User: One arginine stands out on this target, a TetR family transcriptional regulator from Gordonia amarae: it sits mid-site, its positive charge within reach of several binder side chains. What are the two starting sequences?

Advisor: Here they are, each numbered from its first residue.
Target: MLASATAVLAESGPSGVTIDRVLSDSGAPRGSVYHHFPGGRTEIITRAGQSAAEKAIGRYRELAADNDTAGLVDALVDRWKRNLIDHDFRRGCPILALAVDDLSAVPELDGDIADTFVTWRTIAARVLERDGVPAPRSERLATLIVTAVEGAVAMCRSTRSIVPLDDVAAELRALVETALHRPD
Starting binder: SFSAEELKEFIKSGQADVKDYEKMIAAEEANGGGNPKLLKQLKKEKRITQILIKVLKIVLDMM

The predicted pose of the binder on its target:
Amino acid sequence: MLASATAVLAESGPSGVTIDRVLSDSGAPRGSVYHHFPGGRTEIITRAGQSAAEKAIGRYRELAADNDTAGLVDALVDRWKRNLIDHDFRRGCPILALAVDDLSAVPELDGDIADTFVTWRTIAARVLERDGVPAPRSERLATLIVTAVEGAVAMCRSTRSIVPLDDVAAELRALVETALHRPD
Amino acid sequence: SFSAEELKEFIKSGQADVKDYEKMIAAEEANGGGNPKLLKQLKKEKRITQILIKVLKIVLDMM
């Protein structure tokens, strides 16, 4: 590796050194199982990320279709409680797990994660607006619902307890009820 | 579309690649602080592979 990088530098200068040339010259393995994807690692990352995002958005859209705001909160919380218990608290939200990482090296994945959060917020805000809470409060409350549920899931996973989701559900129900009587 | 066994193999291969990148970065830094462009590229390749491993683990956990 080091000798190959030095040789490429001597031939081409600093701008001519690439990881492909270093790996090629040294004979180092490149993870041969990835070569059947034309885009390599990045293609695998973005396809898996898009699949996770589509499922995450689809779930919110499904639960929002026939529920008022309190029903949406309850449905999200109940779905996550089942998922955590069924998998022995080993599985959190894949969107949040990716979001807390630095994804700048794979900007397409970074964008898909950001778009997922924006879409979740939009779905929740539309349910709130349908119930009679006008913008911009609908948008602020939608942010609170999304972030509180996501934070509770992470906390449930870490503490191996459903109590954080129960606490968030109770407080969000109370807050939504207040907002419906004082929408401004 | 990948089996659990295939995902585990991809994860193992990626972990080995990360270790190779770490060795290459360390060797380059020890050589007078190293070539900045090469170090930047090596760190980027390492990071992409770390993200890949994380995504594959998420997919494996969802199976």
């Amino acid at each position: 590796m080091l000798a190959s990088a030095t040789a490429v530098l001597a031939e081409s200068g600093p701008s001519g050194v690439t990881i492909d040339r270093v790996l090629s010259d040294s004979g180092a393995p490149r993870g041969s199982v990835y070569h059947h994807f034309p885009g390599g690692r990045t293609e695998i990352i973005t396809r898996a990320g898009q699949s996770a995002a589509e499922k995450a958005i689809g779930r919110y859209r499904e639960l929002a279709a026939d529920n008022d705001t309190a029903g949406l909160v309850d449905a999200l919380v109940d779905r996550w409680k089942r998922n955590l218990i069924d998998h022995d608290f080993r599985r959190g939200c894949p969107i949040l797990a990716l979001a807390v990482d630095d994804l700048s090296a794979v900007p397409e994945l970074d964008g898909d994660i950001a778009d997922t959060f924006v879409t979740w917020r939009t779905i929740a805000a539309r349910v709130l607006e349908r119930d009679g809470v006008p913008a911009p409060r609908s948008e602020r409350l939608a942010t609170l619902i999304v972030t509180a549920v996501e934070g509770a899931v992470a906390m449930c996973r870490s503490t191996r307890s459903i109590v954080p989701l129960d606490d968030v559900a109770a407080e969000l129900r109370a807050l939504v009820e207040t907002a419906l009587h004082r929408p401004d | 579309s990948f089996s659990a066994e295939e995902l585990k193999e991809f994860i193992k291969s990626g972990q080995a690649d990360v270790k190779d990148y770490e060795k290459m970065i360390a060797a380059e830094e020890a050589n007078g602080g190293g070539n900045p462009k090469l170090l930047k590229q090596l760190k980027k390749e390492k990071r992409i592979t770390q993200i890949l491993i994380k995504v594959l683990k998420i997919v494996l956990d969802m199976m």
The arginine is the target's Arg41. The binder's second helix supplies most of the contacts, with help from its first helix and Phe2. Structures and binding outcomes alike come from a prediction model, not from measurement, so whether any design really binds is unknown.

User: Start with a mutant on helix 2. Arg47 forms a salt bridge with the target's Asp101, hydrogen-bonds to the backbone of Asp102 and touches Ala105; Ile48 touches Arg41 and Ala105. Does binding survive the replacements Arg47 to Val and Ile48 to Met intact?

Advisor: Yes, roughly intact, by prediction, and the incumbent stays. Val47 has no steady target contact, while Met48 keeps Ile48's contacts and adds Val106. The lost charge pairing may be offset by Phe2 and Phe10, which gain contacts with the target's Ile44, Arg47 and Phe37.

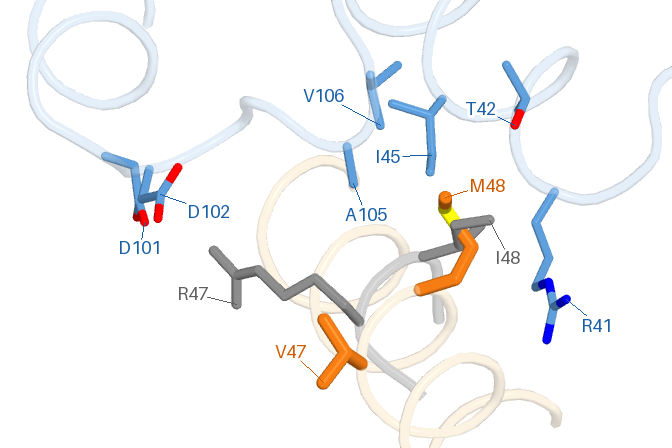
Arg47 to Val and Ile48 to Met, old side chains gray and new ones orange, beside the target's Arg41, Asp101 and Ala105 in blue. Each close-up shows one of several predicted models, with close polar atoms joined by dashes; the text follows the consensus of the predictions, so the two can differ.

User: Asp20, on helix 1, only brushes the target's Pro29, and Thr49, on helix 2, hydrogen-bonds to Arg41. Would you expect Asp20 to Ser with Thr49 to Ile to loosen this binder's hold on the target?

Advisor: Yes, the hold is predicted to loosen, so the incumbent stays. Ser20 touches nothing steadily. Ile49 still lies against Arg41, but its nonpolar side chain cannot hydrogen-bond, which is a likely part of the loss. The pair leaves the shares unsettled.

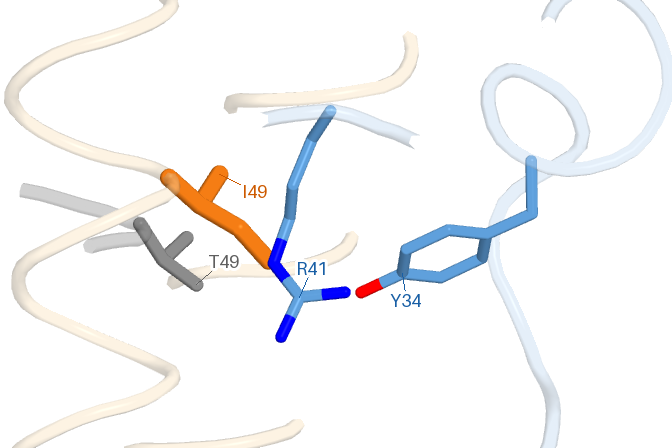
Thr49 to Ile, near the target's Tyr34 and Arg41.

User: Now Ile48 to Arg and Leu52 to Tyr, both on helix 2. Ile48 touches the target's Arg41 and Ala105; Leu52 nestles among Tyr34, Arg41, Ile44 and Ile45. Would this mutant strengthen how the binder grips the target?

Advisor: No, the grip is predicted to weaken, and the incumbent stands. Arg48 gains a salt bridge with Glu108 and hydrogen bonds to Thr42 and the backbone of Ala105, while Tyr52 loses Tyr34. The binder also shifts, and Glu45 loses its salt bridge and backbone hydrogen bond to Arg41. Perhaps the new polar contacts don't repay that loss.

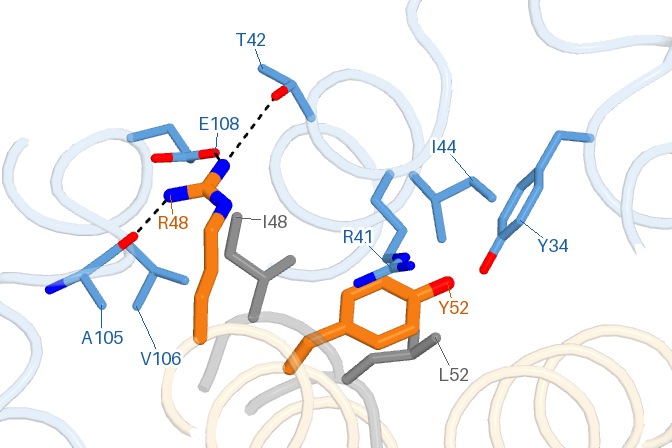
Ile48 to Arg and Leu52 to Tyr, with the target's Arg41, Ala105 and Glu108 among the residues drawn.

User: Keep Leu52 to Tyr, but pair it with Ile51 to Gln. Ile51 sits against the target's Ile45 and Leu103, next to Leu52's pocket of Tyr34, Arg41, Ile44 and Ile45. Does binding survive intact?

Advisor: No, it is predicted to weaken, and the incumbent stays. Gln51 hydrogen-bonds to the backbone of Asp102, Ser104 and Ala105 but leaves Ile45; Tyr52 reaches Glu108 but leaves Tyr34 and Ile44. The binder shifts, and its Arg47 loses Asp101. Polar glutamine may suit this greasy spot poorly, though the pair can't prove it.

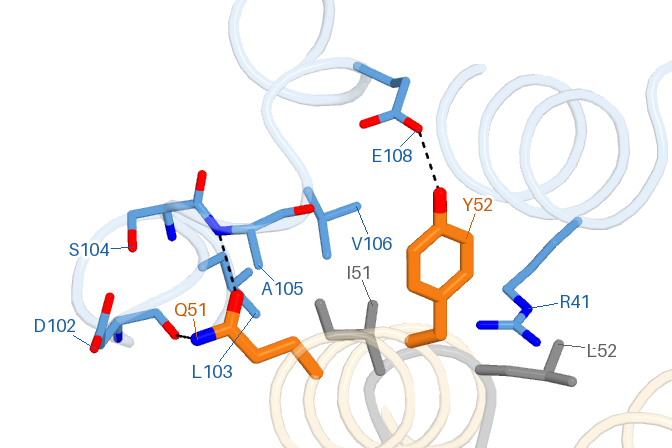
Ile51 to Gln and Leu52 to Tyr, near the target's Arg41, Leu103 and Glu108.

User: Ser13, on helix 1, brushes the target's Val33 and Tyr34, and Asn35, in the loop, brushes Pro14. Would you expect Ser13 to Ala with Asn35 to Asp to loosen the hold?

Advisor: No, the prediction is that it tightens, and this mutant becomes the incumbent. Ala13 keeps the same light contacts, and Asp35 has none that is steady. Nonpolar alanine may sit more easily beside Val33, but the contacts hardly explain the gain or say which replacement earned it.

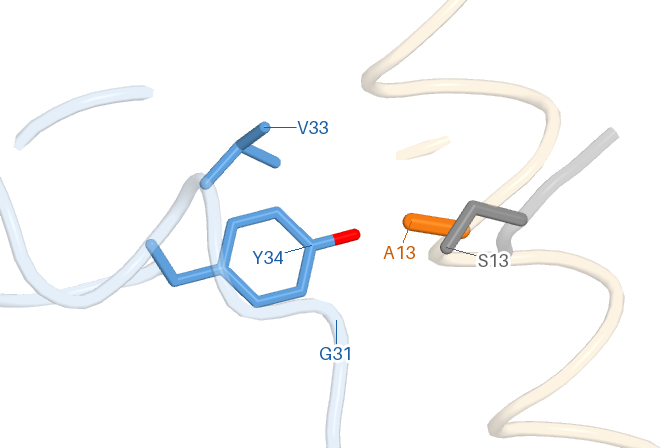
Ser13 to Ala, near the target's Val33 and Tyr34.

User: From that new incumbent, take Asn31 to Asp in the loop and Lys37 to Glu at the start of helix 2. Neither old residue touches the target steadily. Would the pair strengthen the grip?

Advisor: No, binding is predicted to stay roughly where it was, and so does the incumbent. Asp31 finds no partner and Glu37 only brushes the target's Ser15. With so little contact, the charge changes probably have little to act on.

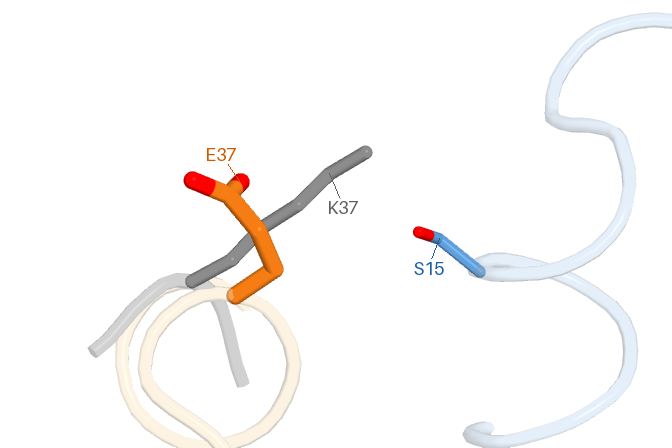
Lys37 to Glu, near the target's Ser15.

User: And Lys37 to Glu alone, where the lysine has no steady target contact? Does binding survive that intact?

Advisor: Yes, about intact, by prediction; the incumbent stays. Glu37 touches nothing steadily either. Reversing a charge probably matters little where no target residue answers it.

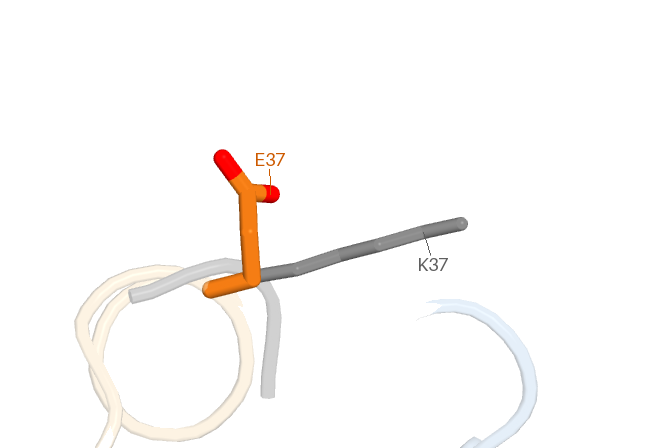
Lys37 to Glu as the only replacement, with no target residue close enough to draw.

User: Back to the core of the site. Asp17, on helix 1, brushes the target's Tyr34. Lys54, on helix 2, forms a salt bridge with Asp101, hydrogen-bonds to the backbone of Ala97 and touches Leu98. Would Asp17 to Gln plus Lys54 to Asn loosen the hold?

Advisor: Yes, it is predicted to loosen, and the incumbent stays. Gln17 brushes Tyr34 and Arg41. Asn54 keeps only a hydrogen bond to Asp101; being shorter and uncharged, it can't replace lysine's salt bridge, a likely cost, though the replacements came together.

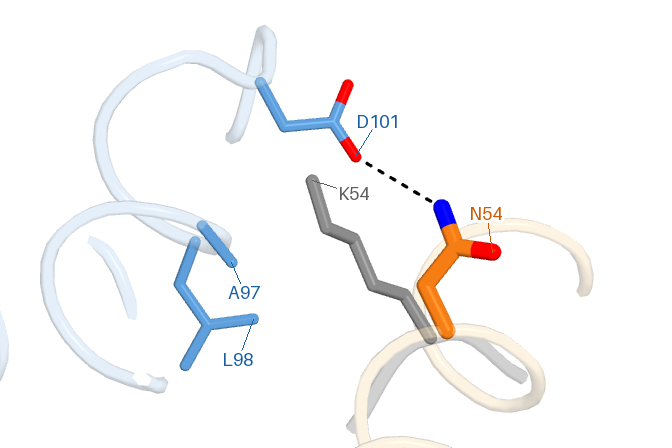
Lys54 to Asn, near the target's Ala97, Leu98 and Asp101.

User: Phe2, in the loop before helix 1, lies against the target's Phe37, while Ile51 touches Ile45, Leu103 and Val106. Would Phe2 to Glu and Ile51 to Val strengthen the grip?

Advisor: No, the predicted grip weakens, and the incumbent stays. Val51 keeps all three contacts, but Glu2 has none, and the binder shifts. Swapping an aromatic ring for a charge beside Phe37 is the likelier cause, though not an isolated one.

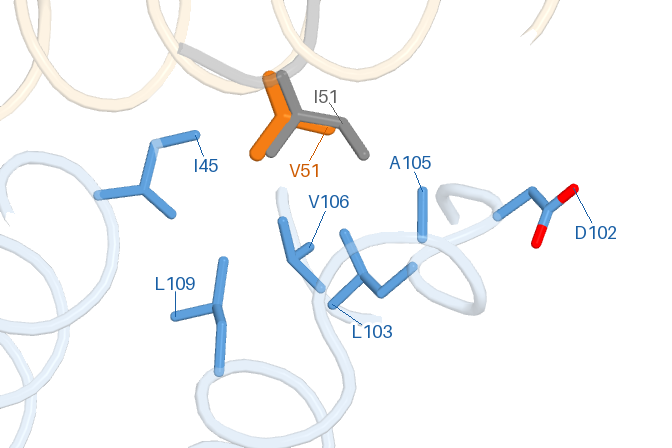
Ile51 to Val, with the target's Ile45, Leu103 and Val106 among the residues drawn.

User: Further along helix 2, Val55 touches the target's Ile45 and Ala48, and Val59 touches Ala48. Does binding survive Val55 to Tyr with Val59 to Trp intact?

Advisor: No, it is predicted to weaken drastically, and the incumbent stays. The model can't place this mutant reliably, so there are no new contacts to interpret. Two large aromatic side chains may simply be too bulky here.

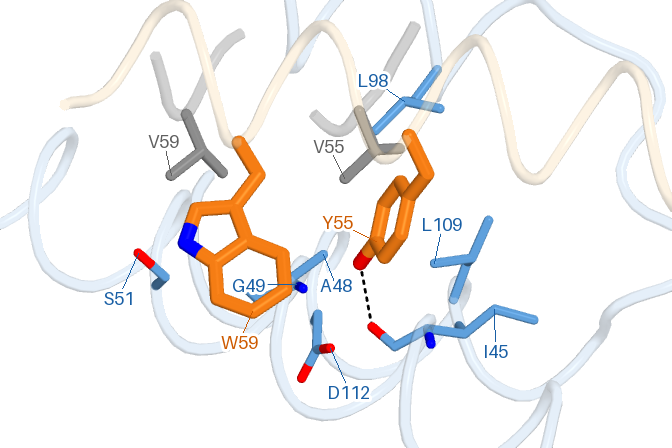
Val55 to Tyr and Val59 to Trp, near the target's Ile45, Ala48 and Leu98.

User: Glu28, near the end of helix 1, has no steady target contact. Would you expect Glu28 to Ala to loosen the hold?

Advisor: No, the hold is predicted to be about unchanged, and the incumbent stays. Ala28 touches nothing steadily either, so the lost charge probably had no partner on the target.

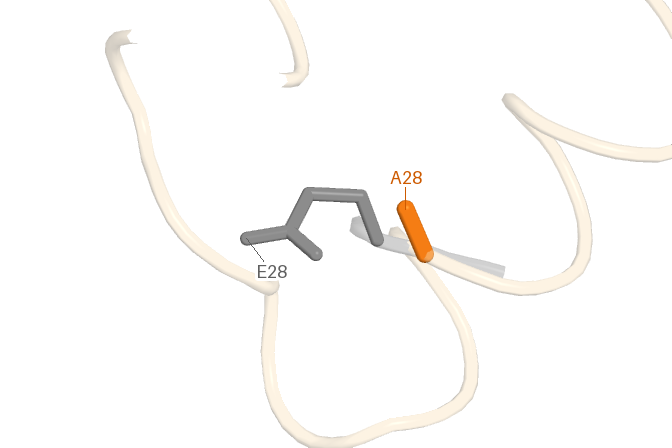
Glu28 to Ala, with no target residue close enough to draw.

User: Asp17 again, brushing the target's Tyr34, but now replaced alone by Trp. Would that strengthen the grip?

Advisor: No, it is predicted to weaken greatly, and the incumbent stays. Trp17 does find Met1, Ile19 and Leu23, but the binder shifts: Met24 loses Ile19 and Leu23, and Leu52 loses Tyr34. The bulky ring probably displaces better contacts than it makes.

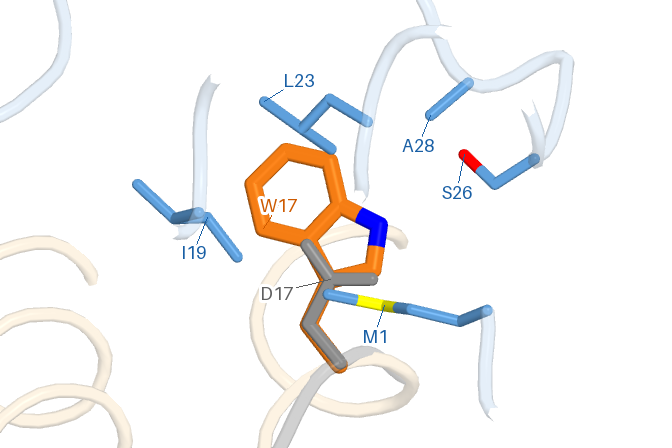
Asp17 to Trp, with the old binder laid onto the new pose, near the target's Met1, Ile19 and Leu23.

User: What about Leu52 to Val alone? The leucine touches the target's Tyr34, Arg41, Ile44 and Ile45. Does binding survive intact?

Advisor: No, the prediction is weaker binding, and the incumbent stays. Val52 keeps Arg41 and Ile45 but loses Tyr34 and Ile44, and the binder shifts. Valine is smaller, so it probably fills the pocket less well.

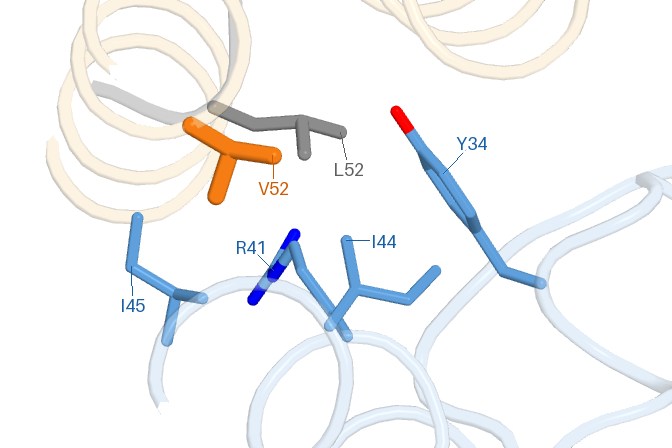
Leu52 to Val, near the target's Tyr34, Arg41, Ile44 and Ile45.

User: Glu45 holds the target's Arg41 through a salt bridge and a backbone hydrogen bond, and Met62, near the binder's end, covers Ala52 and Lys55. Would Glu45 to Asp with Met62 to Asn loosen the hold?

Advisor: No, it is predicted to tighten, and this mutant becomes the incumbent. Asp45 keeps both links to Arg41, as its matching negative charge would allow. Asn62 only brushes Arg91 and Pro94. The binder shifts, and Phe2 and Leu56 gain contacts, but the source of the improvement is unclear.

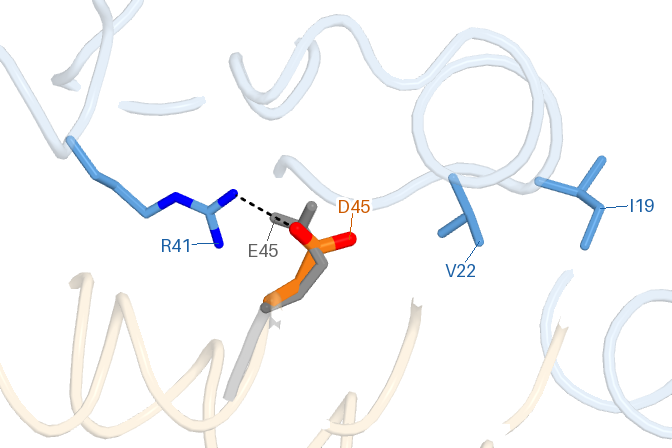
Glu45 to Asp, near the target's Ile19, Val22 and Arg41.

User: From there, Thr49 hydrogen-bonds to the target's Arg41, and Asn62 brushes Arg91 and Pro94. Would Thr49 to Ser, with Asn62 back to Met, strengthen the grip?

Advisor: Yes, binding is predicted to strengthen, and this mutant is the new incumbent. Ser49 keeps the hydrogen bond, and Met62 covers Ala52, Lys55 and Pro94. Methionine's longer nonpolar side chain may help, but the pair doesn't isolate it.

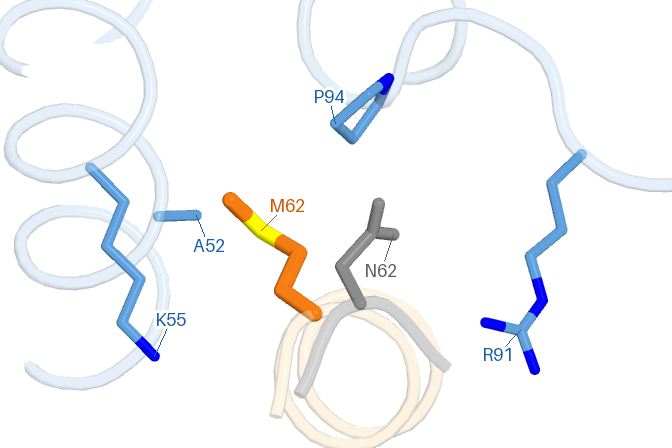
Asn62 to Met, near the target's Ala52, Lys55, Arg91 and Pro94.

User: Ala27 and Glu28, on helix 1, have no steady target contacts. Does binding survive Ala27 to Ile and Glu28 to Lys intact?

Advisor: Yes, about intact, by prediction, with the incumbent kept. Ile27 brushes the target's Thr6 and Lys28 reaches Leu9. These added contacts are probably too slight to matter.

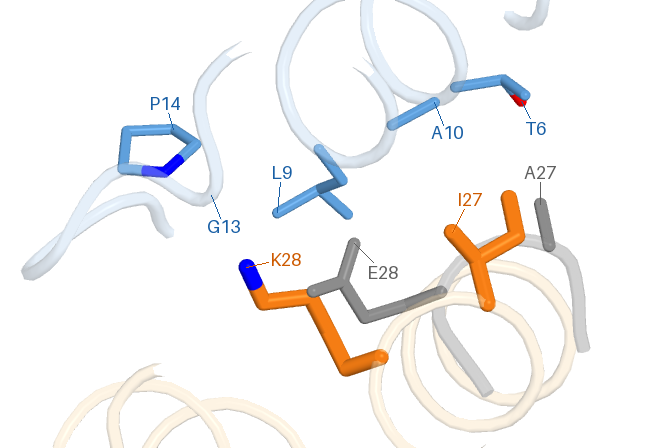
Ala27 to Ile and Glu28 to Lys, with the target's Thr6 and Leu9 among the residues drawn.

User: In this incumbent Asp17 hydrogen-bonds to the target's Tyr34, and Leu52 touches Arg41 and Ile45. Would Asp17 to Glu and Leu52 to Ile, both mild swaps, loosen the hold?

Advisor: Yes, and the predicted loss is large; the incumbent stays. Glu17 trades Tyr34 for a salt bridge with Arg41, and Ile52 keeps its contacts. Yet the binder shifts, and Ile51, Lys54 and Asp61 each lose a contact. Glutamate's extra length may be part of it, but the pair can't say.

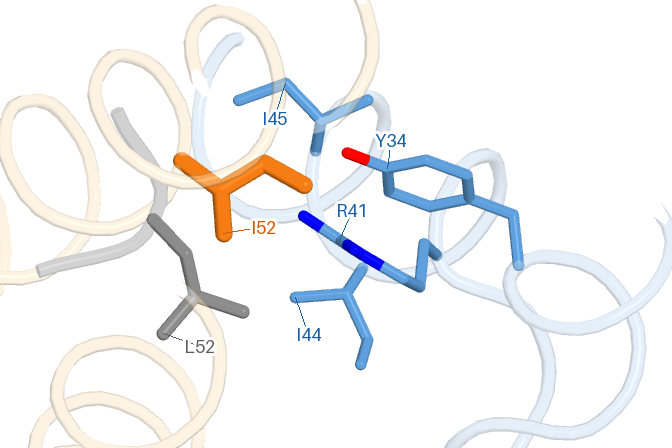
Leu52 to Ile, near the target's Tyr34, Arg41, Ile44 and Ile45.

User: Val59, on helix 2, touches the target's Ala48. Would Val59 to Ala alone strengthen the grip?

Advisor: Yes, it is predicted to strengthen binding, and the mutant becomes the incumbent. Ala59 only brushes Ala48, but Val55 gains Ile45, Leu56 gains Ala48 and Met24 gains Leu23. The smaller side chain may let its neighbors settle closer.

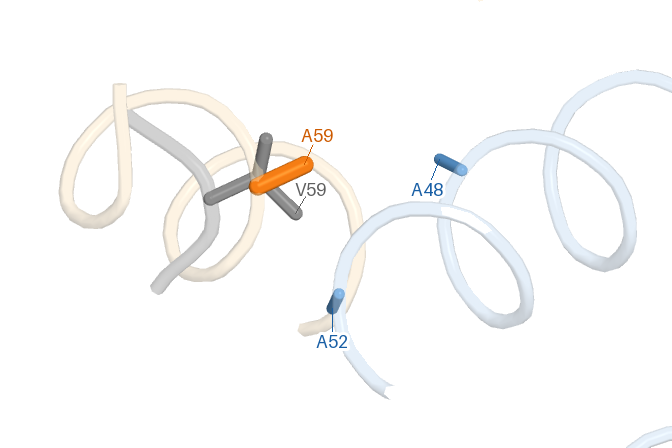
Val59 to Ala, near the target's Ala48 and Ala52.

User: So which design ends up best?

Advisor: This one, predicted to bind far better than the start. It carries Ala13, Asp35, Asp45, Ser49 and Ala59.
Final binder: SFSAEELKEFIKAGQADVKDYEKMIAAEEANGGGDPKLLKQLKKDKRISQILIKVLKIALDMM

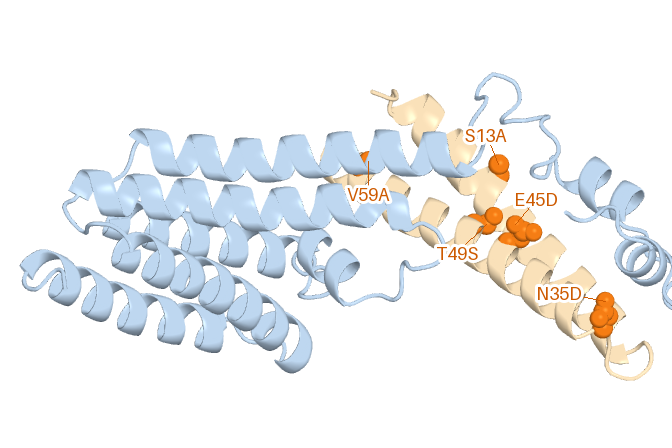
The whole final complex, target pale blue and binder pale orange, with the side chains that differ from the start as orange spheres.

User: What does this target want from a binder?

Advisor: The predictions favor answering the target's Arg41 with an acid at 45 and a small hydroxyl side chain at 49. They favor leucine at 52, where valine alone weakens binding and tyrosine or isoleucine appears only in losing pairs. At 17 they favor aspartate: tryptophan alone is very costly, and glutamine and glutamate also fare badly, though in pairs.

Nonpolar side chains suit 51 and 55, and alanine suits 59; avoid large aromatics at 55 and 59. Phe2 and Phe10 lie against Phe37 and Ile44, so keeping aromatics there looks sensible. Lys54 pairs with Asp101, and Met62 covers Ala52 and Lys55, but the evidence for both comes from paired replacements. Arg47 also reaches Asp101, yet losing it alongside a change at 48 costs little. Positions 28 and 37 seem tolerant, so they are poor places to look for gains.